The binder covered a surface of helices and loops on the target, a DGC domain-containing protein from Sporomusa, where exposed hydrophobic side chains lay among charged groups and accessible backbone. All structures and binding effects described here, however plausible, were computed rather than measured.

Target sequence: MDKKIPVIIPCCGIDSVYGLMTQEIALKVKEEVNKQAKMLGLACLVNGETETVQTIANTPCIVINGCSKECATNIVDIMGGDIDIEYIIDRLVAGVDTASLGTIVRLSESGERQVCEIASKIIADLKLAEKGGEK

Starting sequence of the 81-residue minibinder: GSIILRFLEDLYSKVKDKEDAEAAKEKIDKLYNAVKEEEKNGPLSEKEEKRLKERLKNSPLVLFFAKHGLLEIFMKFLNAN

The predicted pose of the binder on its target:
């Protein structure tokens, strides 16, 4: 079925501004892509909750990692999830000074602009995939 | 705030692998210190506090608590506070 509702899984890391960005990006993507879209956190995955495991196995998972450690990707993969698209935030903003994005608590104006730009890119990617899965 | 840190100190003391506990504590202390710095410009809003707690509950840090059998206690505390 081509009209599956995506599941958005941010890493939500607490050790860098990139983790904060994953949370903010996921919230924006969820709000814009589909009102029925779900956002799942890593706790439910690690607990192995039945509904969560079934959801990630039967629904395309959009994973948003803060860095190349890919913690969210690895957890989803271990739990048997179907990873459709993976994003790595520190790679997407590789040319931007980390300090200019904000702190681990609050985004700067520049950090907020990057969140909006990345969210728009992800939304566009998901809408293109929704139109039939063509390249 | 400081209630969460006090609770977390109790959890760290239960972990046998002290290097692992120190690594987790360092990350949380760094986050707490960053919150204290931001509060100099005004307290966090209720919305901001909820998002921070959601981030704590759903970060890779949950792997540390799960590894040491403390995830349920951690989640219950954060849900109650």

Target residues are labelled as such, and all others belong to the binder. The starting design was the first running best.

## Variant 1

The mutations p.Asn41Lys and p.Phe65Leu replaced residues in helices 2 and 4 that had no steady target contact. When both were applied, predicted binding stayed flat, and the starting design was retained. Lys41 only grazed target Arg106 and Leu65 made no lasting contact, which probably explained the indifference.

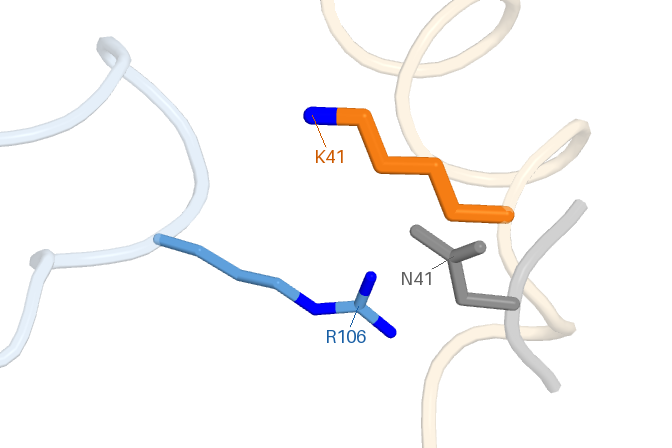
The p.Asn41Lys site, with the old side chain in gray, the new one in orange and target Arg106 in blue. Here and below, any dashes link polar atoms that lie close in one sampled model; some don't hold up in repeat predictions, and the text doesn't count them.

## Variant 2

This variant combined p.Lys30Pro, where lysine had brushed target Asp15 and Ile104, with p.Asn58Asp, where asparagine had rested on target Gly41. It was predicted to perform worse than the running best. Asp58 added contact with target Cys12, but Leu31 left target Ile104 and Arg55 lost its hydrogen bond to the target Gly13 backbone. Proline may have distorted helix 2, although the mutations were not separated.

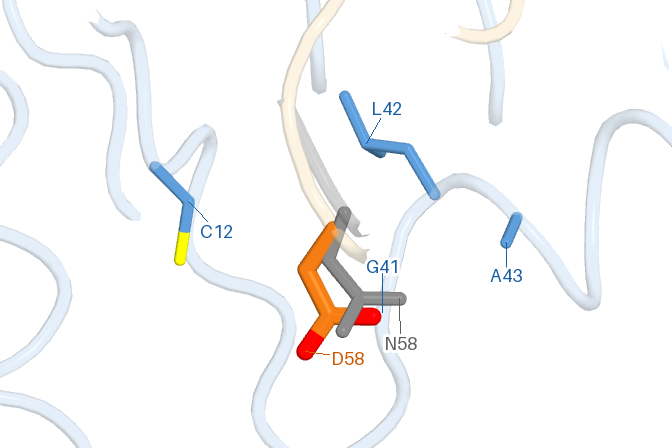
The p.Asn58Asp site with target Cys12, Gly41, Leu42 and Ala43.

## Variant 3

Ile28, marginally touching target Ile14, and Asn58, against target Gly41, underwent p.Ile28Ala and p.Asn58Gln. The computed result suggested a large loss in affinity. Gln58 reached target Cys12, but Ala28 made no steady contact, Leu31 left target Ile14, Val62 left target Leu42, and Arg55 again lost target Gly13. A new salt bridge from Lys27 to target Asp15 apparently could not offset the looser packing.

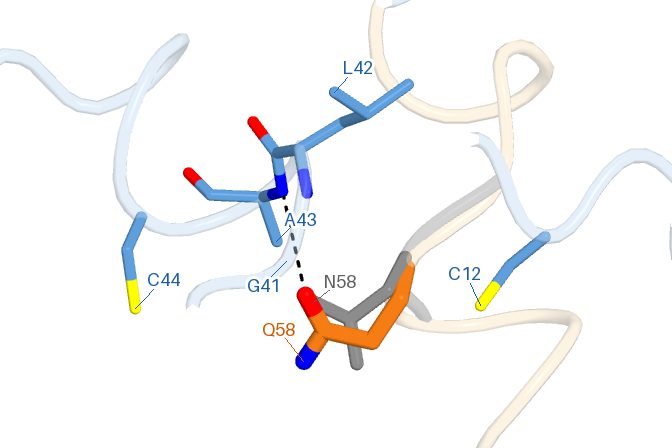
The p.Asn58Gln site with target Cys12 and Gly41 to Cys44.

## Variant 4

Here p.Leu31Met altered a residue packed on target Ile14 and Ile104. It came with p.Arg55Ala, removing an arginine that lay against target Cys12, Leu20 and Gln23 and hydrogen-bonded to the backbone of target Gly13 and Ile104. In the model, the pair seemed to hurt binding. Met31 preserved the leucine's contacts, whereas Ala55 only skimmed target Cys12 and Gln23, making the missing arginine the likelier cause.

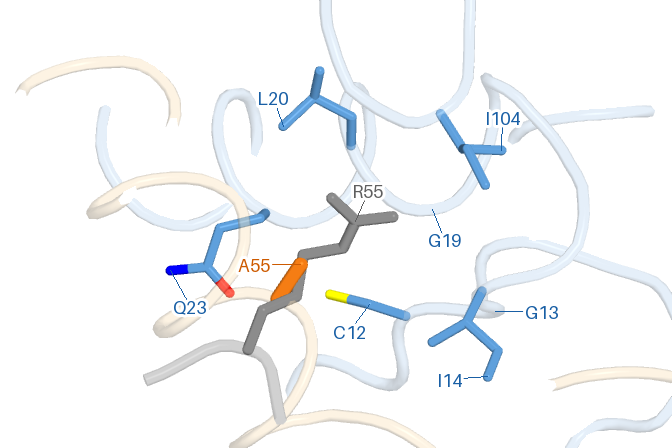
The p.Arg55Ala site with target Cys12, Gly13, Leu20, Gln23 and Ile104.

## Variant 5

The same arginine underwent p.Arg55Gln, alongside p.Leu71Lys at a helix 5 residue packed on target Val46. With these applied, predicted binding fell sharply. No reliable binding pose emerged, so new contacts could not be assigned. Shortening the arginine and placing charge beside a hydrophobic patch could both have contributed.

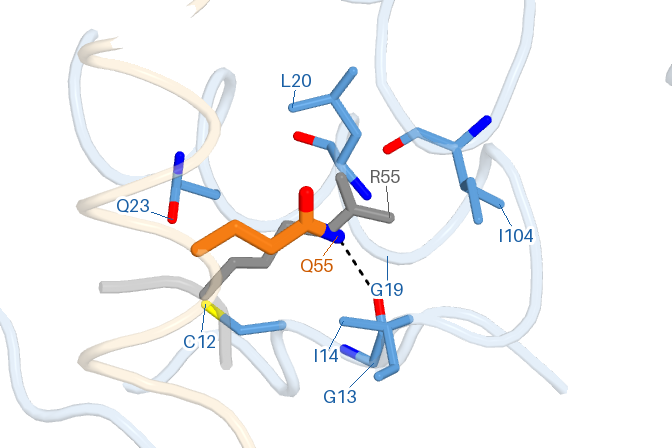
The p.Arg55Gln site with target Cys12, Gly13, Leu20, Gln23 and Ile104.

## Variant 6

The mutations p.Asn58Gly and p.Leu71Trp changed the residues resting on target Gly41 and Val46, respectively. This variant performed worse than the running best in the prediction. Gly58 formed a backbone-to-backbone hydrogen bond with target Leu42, and Trp71 settled on target Ala43 and Asn47, while Met75 lost target Ala43, perhaps through crowding. As with the earlier Asn58 replacements, Arg55 lost its bond to target Gly13, hinting that asparagine helped position it.

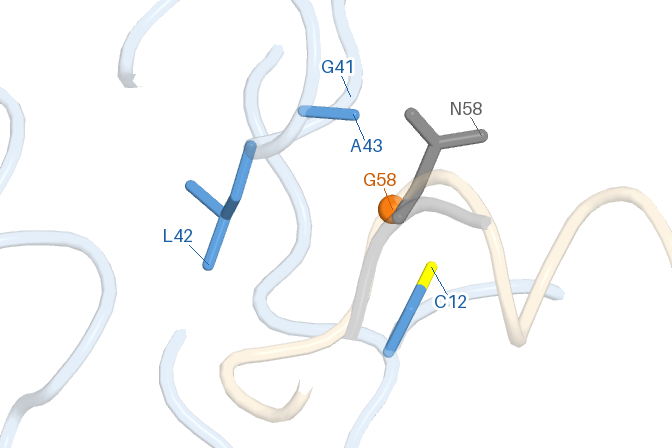
The p.Asn58Gly site with target Cys12, Gly41, Leu42 and Ala43.

## Variant 7

Loop residue Gly42 and helix 4 residue Ala66, which barely reached target Arg106 and Val46, respectively, underwent p.Gly42Glu and p.Ala66Lys. The modelling indicated a probable gain in affinity, and this variant became the running best. Glu42 and Glu38 gained backbone-mediated hydrogen bonds with target Arg106, Lys66 packed on target Val46, and Arg55 added a bond to the target Ser16 backbone. Acidity near the target arginine and a longer aliphatic chain beside the valine may each have helped.

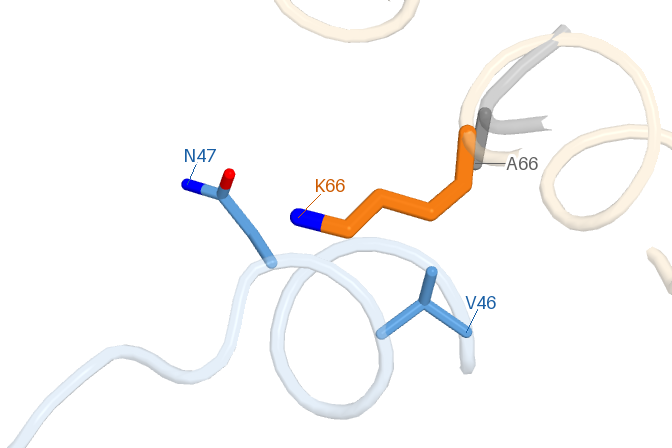
The p.Ala66Lys site with target Val46 and Asn47.

## Variant 8

The mutation p.Glu38Ile removed a salt bridge to target Arg106 and a hydrogen bond to target Thr103, while p.Arg55His replaced the arginine linking the backbone of target Gly13, Ser16 and Ile104. Together they appeared to hurt predicted binding severely. Ile38 still packed on target Val105 and Arg106, but without polar bonds. His55 bonded to the backbone of target Cys12 and Gly13, yet seemed too short to reach target Ser16 and Ile104.

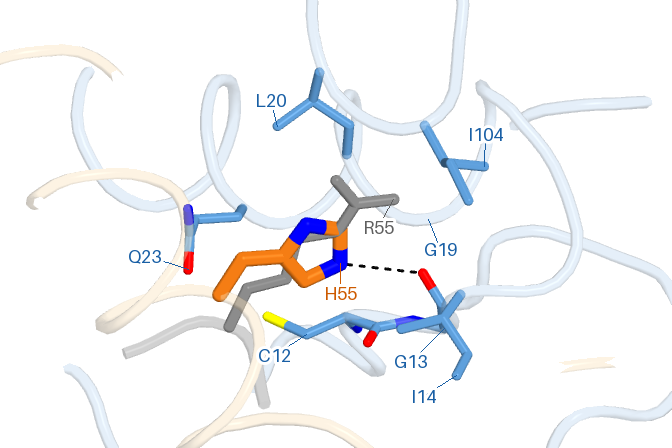
The p.Arg55His site with target Cys12, Gly13, Leu20, Gln23 and Ile104.

## Variant 9

The single mutation p.Glu54Asp shortened a helix 3 residue that grazed target Gln23. When it was applied, computed binding stayed level, and the running best was unchanged. Asp54 made the same slight contact, suggesting that neither acid contributed much.

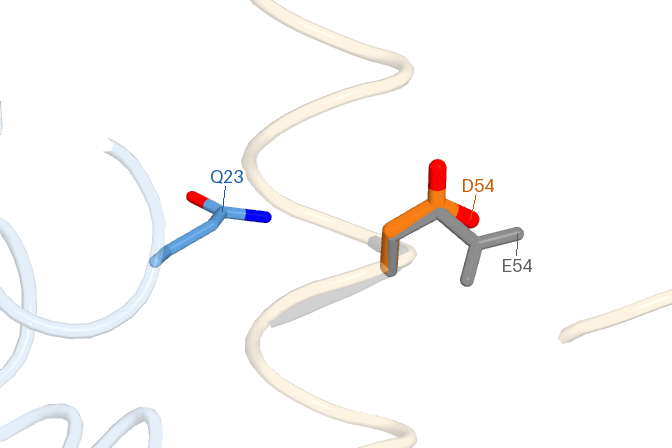
The p.Glu54Asp site with target Gln23.

## Variant 10

The mutation p.Glu48Arg reversed the charge of a residue salt-bridged to target Arg106. The variant was predicted to perform on par with the running best and was not carried forward. Arg48 packed against target Arg106 and hydrogen-bonded to the target Val105 backbone. These contacts may have balanced the like-charge repulsion and the hydrogen bonds lost by Glu38 and Glu42.

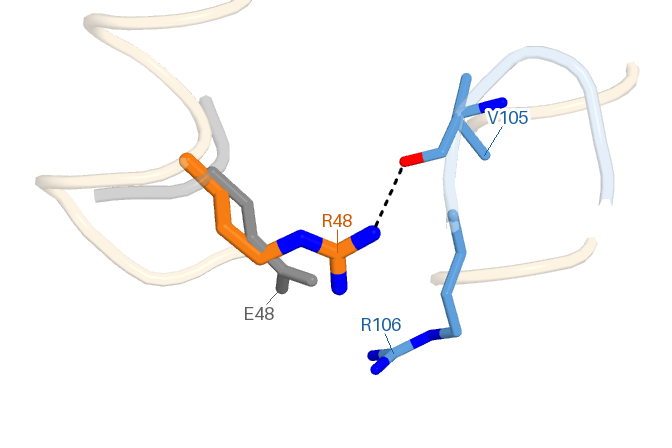
The p.Glu48Arg site with target Val105 and Arg106.

## Variant 11

Lys30, which now lay against target Asp15 and bonded to its backbone, underwent p.Lys30Tyr. The prediction pointed to a loss in affinity. Tyr30 packed on target Ile104 instead, while Lys27 and Leu31 left target Ile14 and Leu44 left target Val105. The ring may have disturbed more packing than it supplied.

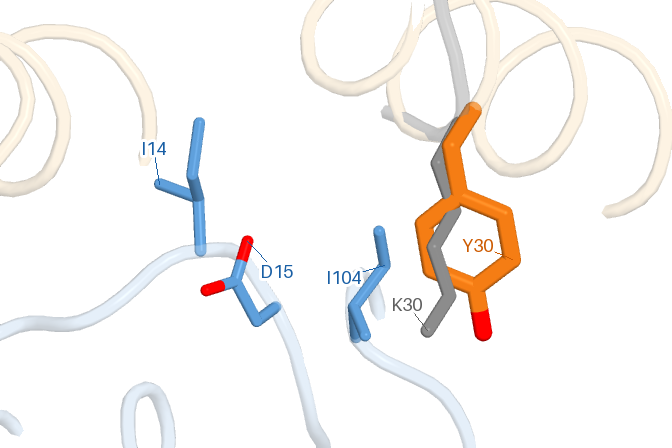
The p.Lys30Tyr site with target Ile14, Asp15 and Ile104.

## Variant 12

This variant paired p.Leu44Ile, at a loop residue packed on target Val105, with p.Leu71Gln, at one packed on target Val46 and Asn47. The combination seemed to weaken modelled binding. Ile44 only brushed target Val105 and Arg106, and Gln71 barely met target Asn47. Altered branching at one site and added polarity at the other probably reduced hydrophobic contact.

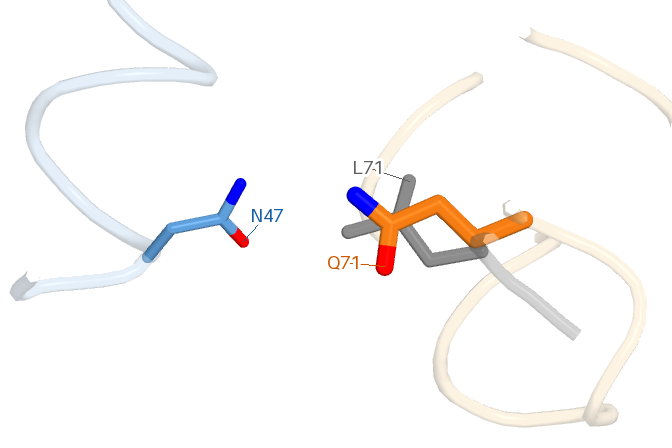
The p.Leu71Gln site with target Asn47, with the old binder laid onto the new pose.

## Variant 13

The mutation p.Pro60Asn replaced a helix 4 proline seated on target Leu42 and Cys71. With this change, predicted binding went down. Asn60 scarcely touched either residue, and Arg55 lost its bond to target Ser16. Despite some new contacts elsewhere, the compact, nonpolar ring appeared to suit this patch better than an amide.

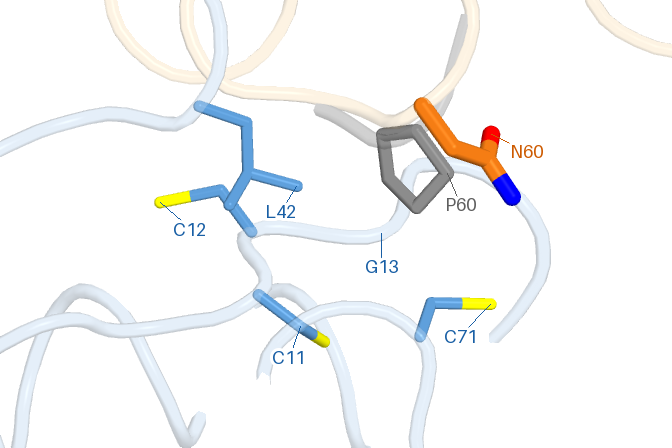
The p.Pro60Asn site with target Cys11 to Gly13, Leu42 and Cys71.

## Variant 14

The mutation p.Glu48Asn removed a salt bridge to target Arg106, and p.Arg55Gln again replaced the arginine that bridged the target's loops. The variant was predicted to perform far worse than the running best. Asn48 only grazed target Arg106. Gln55 kept the bond to target Gly13 but lost those to target Ser16 and Ile104, along with packing on target Leu20. Since position 48 had tolerated charge reversal, the arginine's loss was the likelier cause.

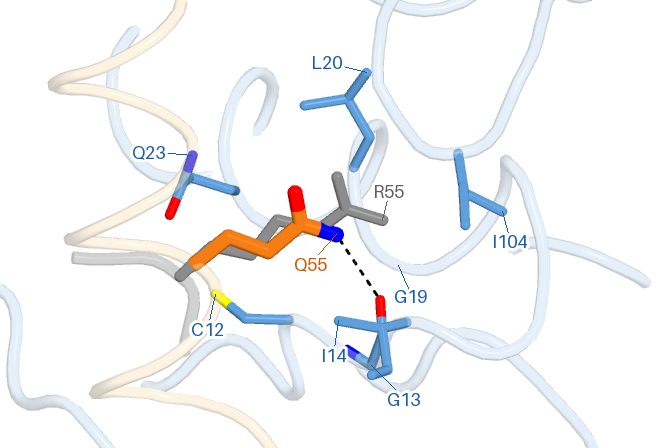
The p.Arg55Gln site with target Cys12, Gly13, Ile14, Leu20, Gln23 and Ile104.

## Variant 15

Glu54, still in marginal contact with target Gln23, underwent p.Glu54Met. The computed outcome was a probable gain in affinity, making this the running best. Met54 packed on target Gln23 and Leu27, and Lys27 formed a salt bridge with target Asp15, although Lys30 lost its bond there. A flexible, nonpolar chain apparently covered helix surface that neither acid had used well.

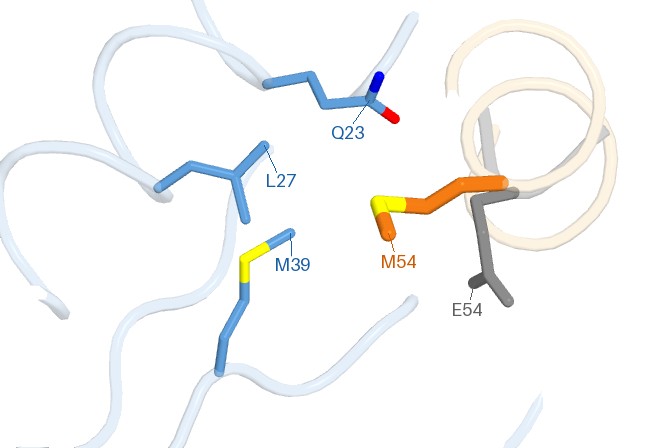
The p.Glu54Met site with target Gln23, Leu27 and Met39.

## Variant 16

The mutation p.Arg51Lys changed a residue that touched target Gln23 and Leu27 and formed a salt bridge with target Glu24. Its partner, p.Leu71Ala, trimmed one that now only skimmed target Ala43, Val46 and Asn47. The pair seemed to hurt binding in the prediction. Lys51 kept the polar contacts but lost target Leu27, and Ala71 only brushed target Asn47, so reduced packing at either site could have been responsible.

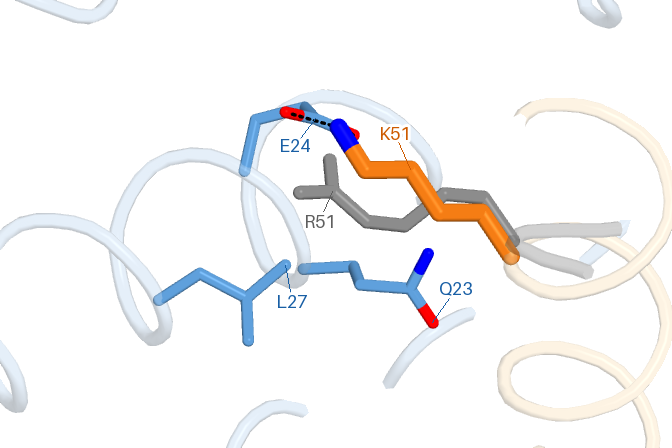
The p.Arg51Lys site with target Gln23, Glu24 and Leu27.

## Variant 17

The mutations p.Leu44Tyr and p.Lys57Tyr replaced a leucine now barely touching target Val105 and Arg106 and a lysine grazing target Ala43. When both were applied, predicted binding went up, and the variant became the running best. Tyr44 packed on target Val105 and Arg106 and bonded to the valine's backbone, while Tyr57 covered target Ala43. Leu31 and Ala34 also gained contact with target Val105. The rings probably filled loosely occupied space, though their separate contributions were unknown.

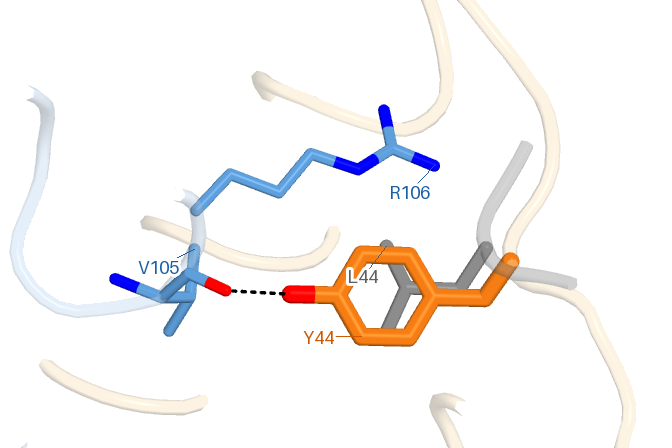
The p.Leu44Tyr site with target Val105 and Arg106.

## Variant 18

This variant combined p.Glu42Asp, at a residue hydrogen-bonded to target Arg106, with p.Leu63Arg, at one packed on target Val46 and Ile75. It performed far worse than the running best in the modelling. Asp42 kept its bond and added a salt bridge, whereas Arg63 retained target Ile75 but lost target Val46. Placing charge on this hydrophobic patch was the more plausible cause.

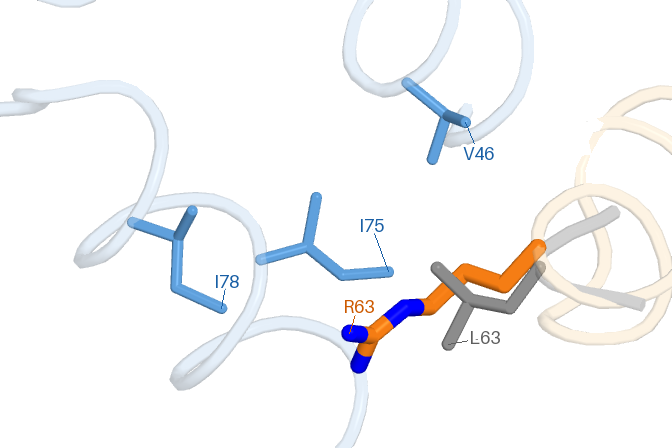
The p.Leu63Arg site with target Val46, Ile75 and Ile78.

## Final design and target preferences

The overall best was variant 17, carrying p.Gly42Glu, p.Leu44Tyr, p.Glu54Met, p.Lys57Tyr and p.Ala66Lys. It was predicted to bind far better than the starting design, with a confidently modelled interface.

Final sequence: GSIILRFLEDLYSKVKDKEDAEAAKEKIDKLYNAVKEEEKNEPYSEKEEKRLKMRLYNSPLVLFFKKHGLLEIFMKFLNAN

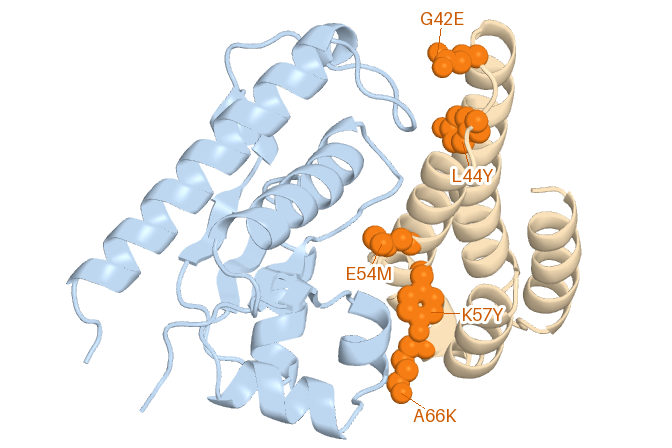
The final complex, with the target in pale blue, the binder in pale orange and side chains differing from the start as orange spheres.

The predictions favored a long, hydrogen-bond-donating arginine at position 55, reaching the backbone of target Gly13, Ser16 and Ile104. Every variant that replaced Arg55 or its neighbour Asn58 fared worse, although each carried a second mutation. Nearby, Arg51 paired with target Glu24, Lys27 paired with target Asp15, and methionine was preferred to an acid at position 54.

Nonpolar packing flanked this centre. Leu31, Ala34, Val35 and Tyr44 covered the patch formed by target Ile14, Ile104 and Val105. Tyr57, Pro60, Val62, Leu63, Leu71, Met75 and the aliphatic stem of Lys66 covered target Leu42, Ala43, Val46, Cys71 and Ile75. Glu38, Glu42 and Glu48 surrounded target Arg106, though position 48 also accepted arginine.

Overall, the predictions favored keeping these contacts and enlarging marginal ones at positions 44, 54, 57 and 66. They argued against shortening Arg55, putting tyrosine at position 30 or asparagine at position 60 and, less certainly given the paired mutations, placing polar or charged side chains at positions 63 and 71.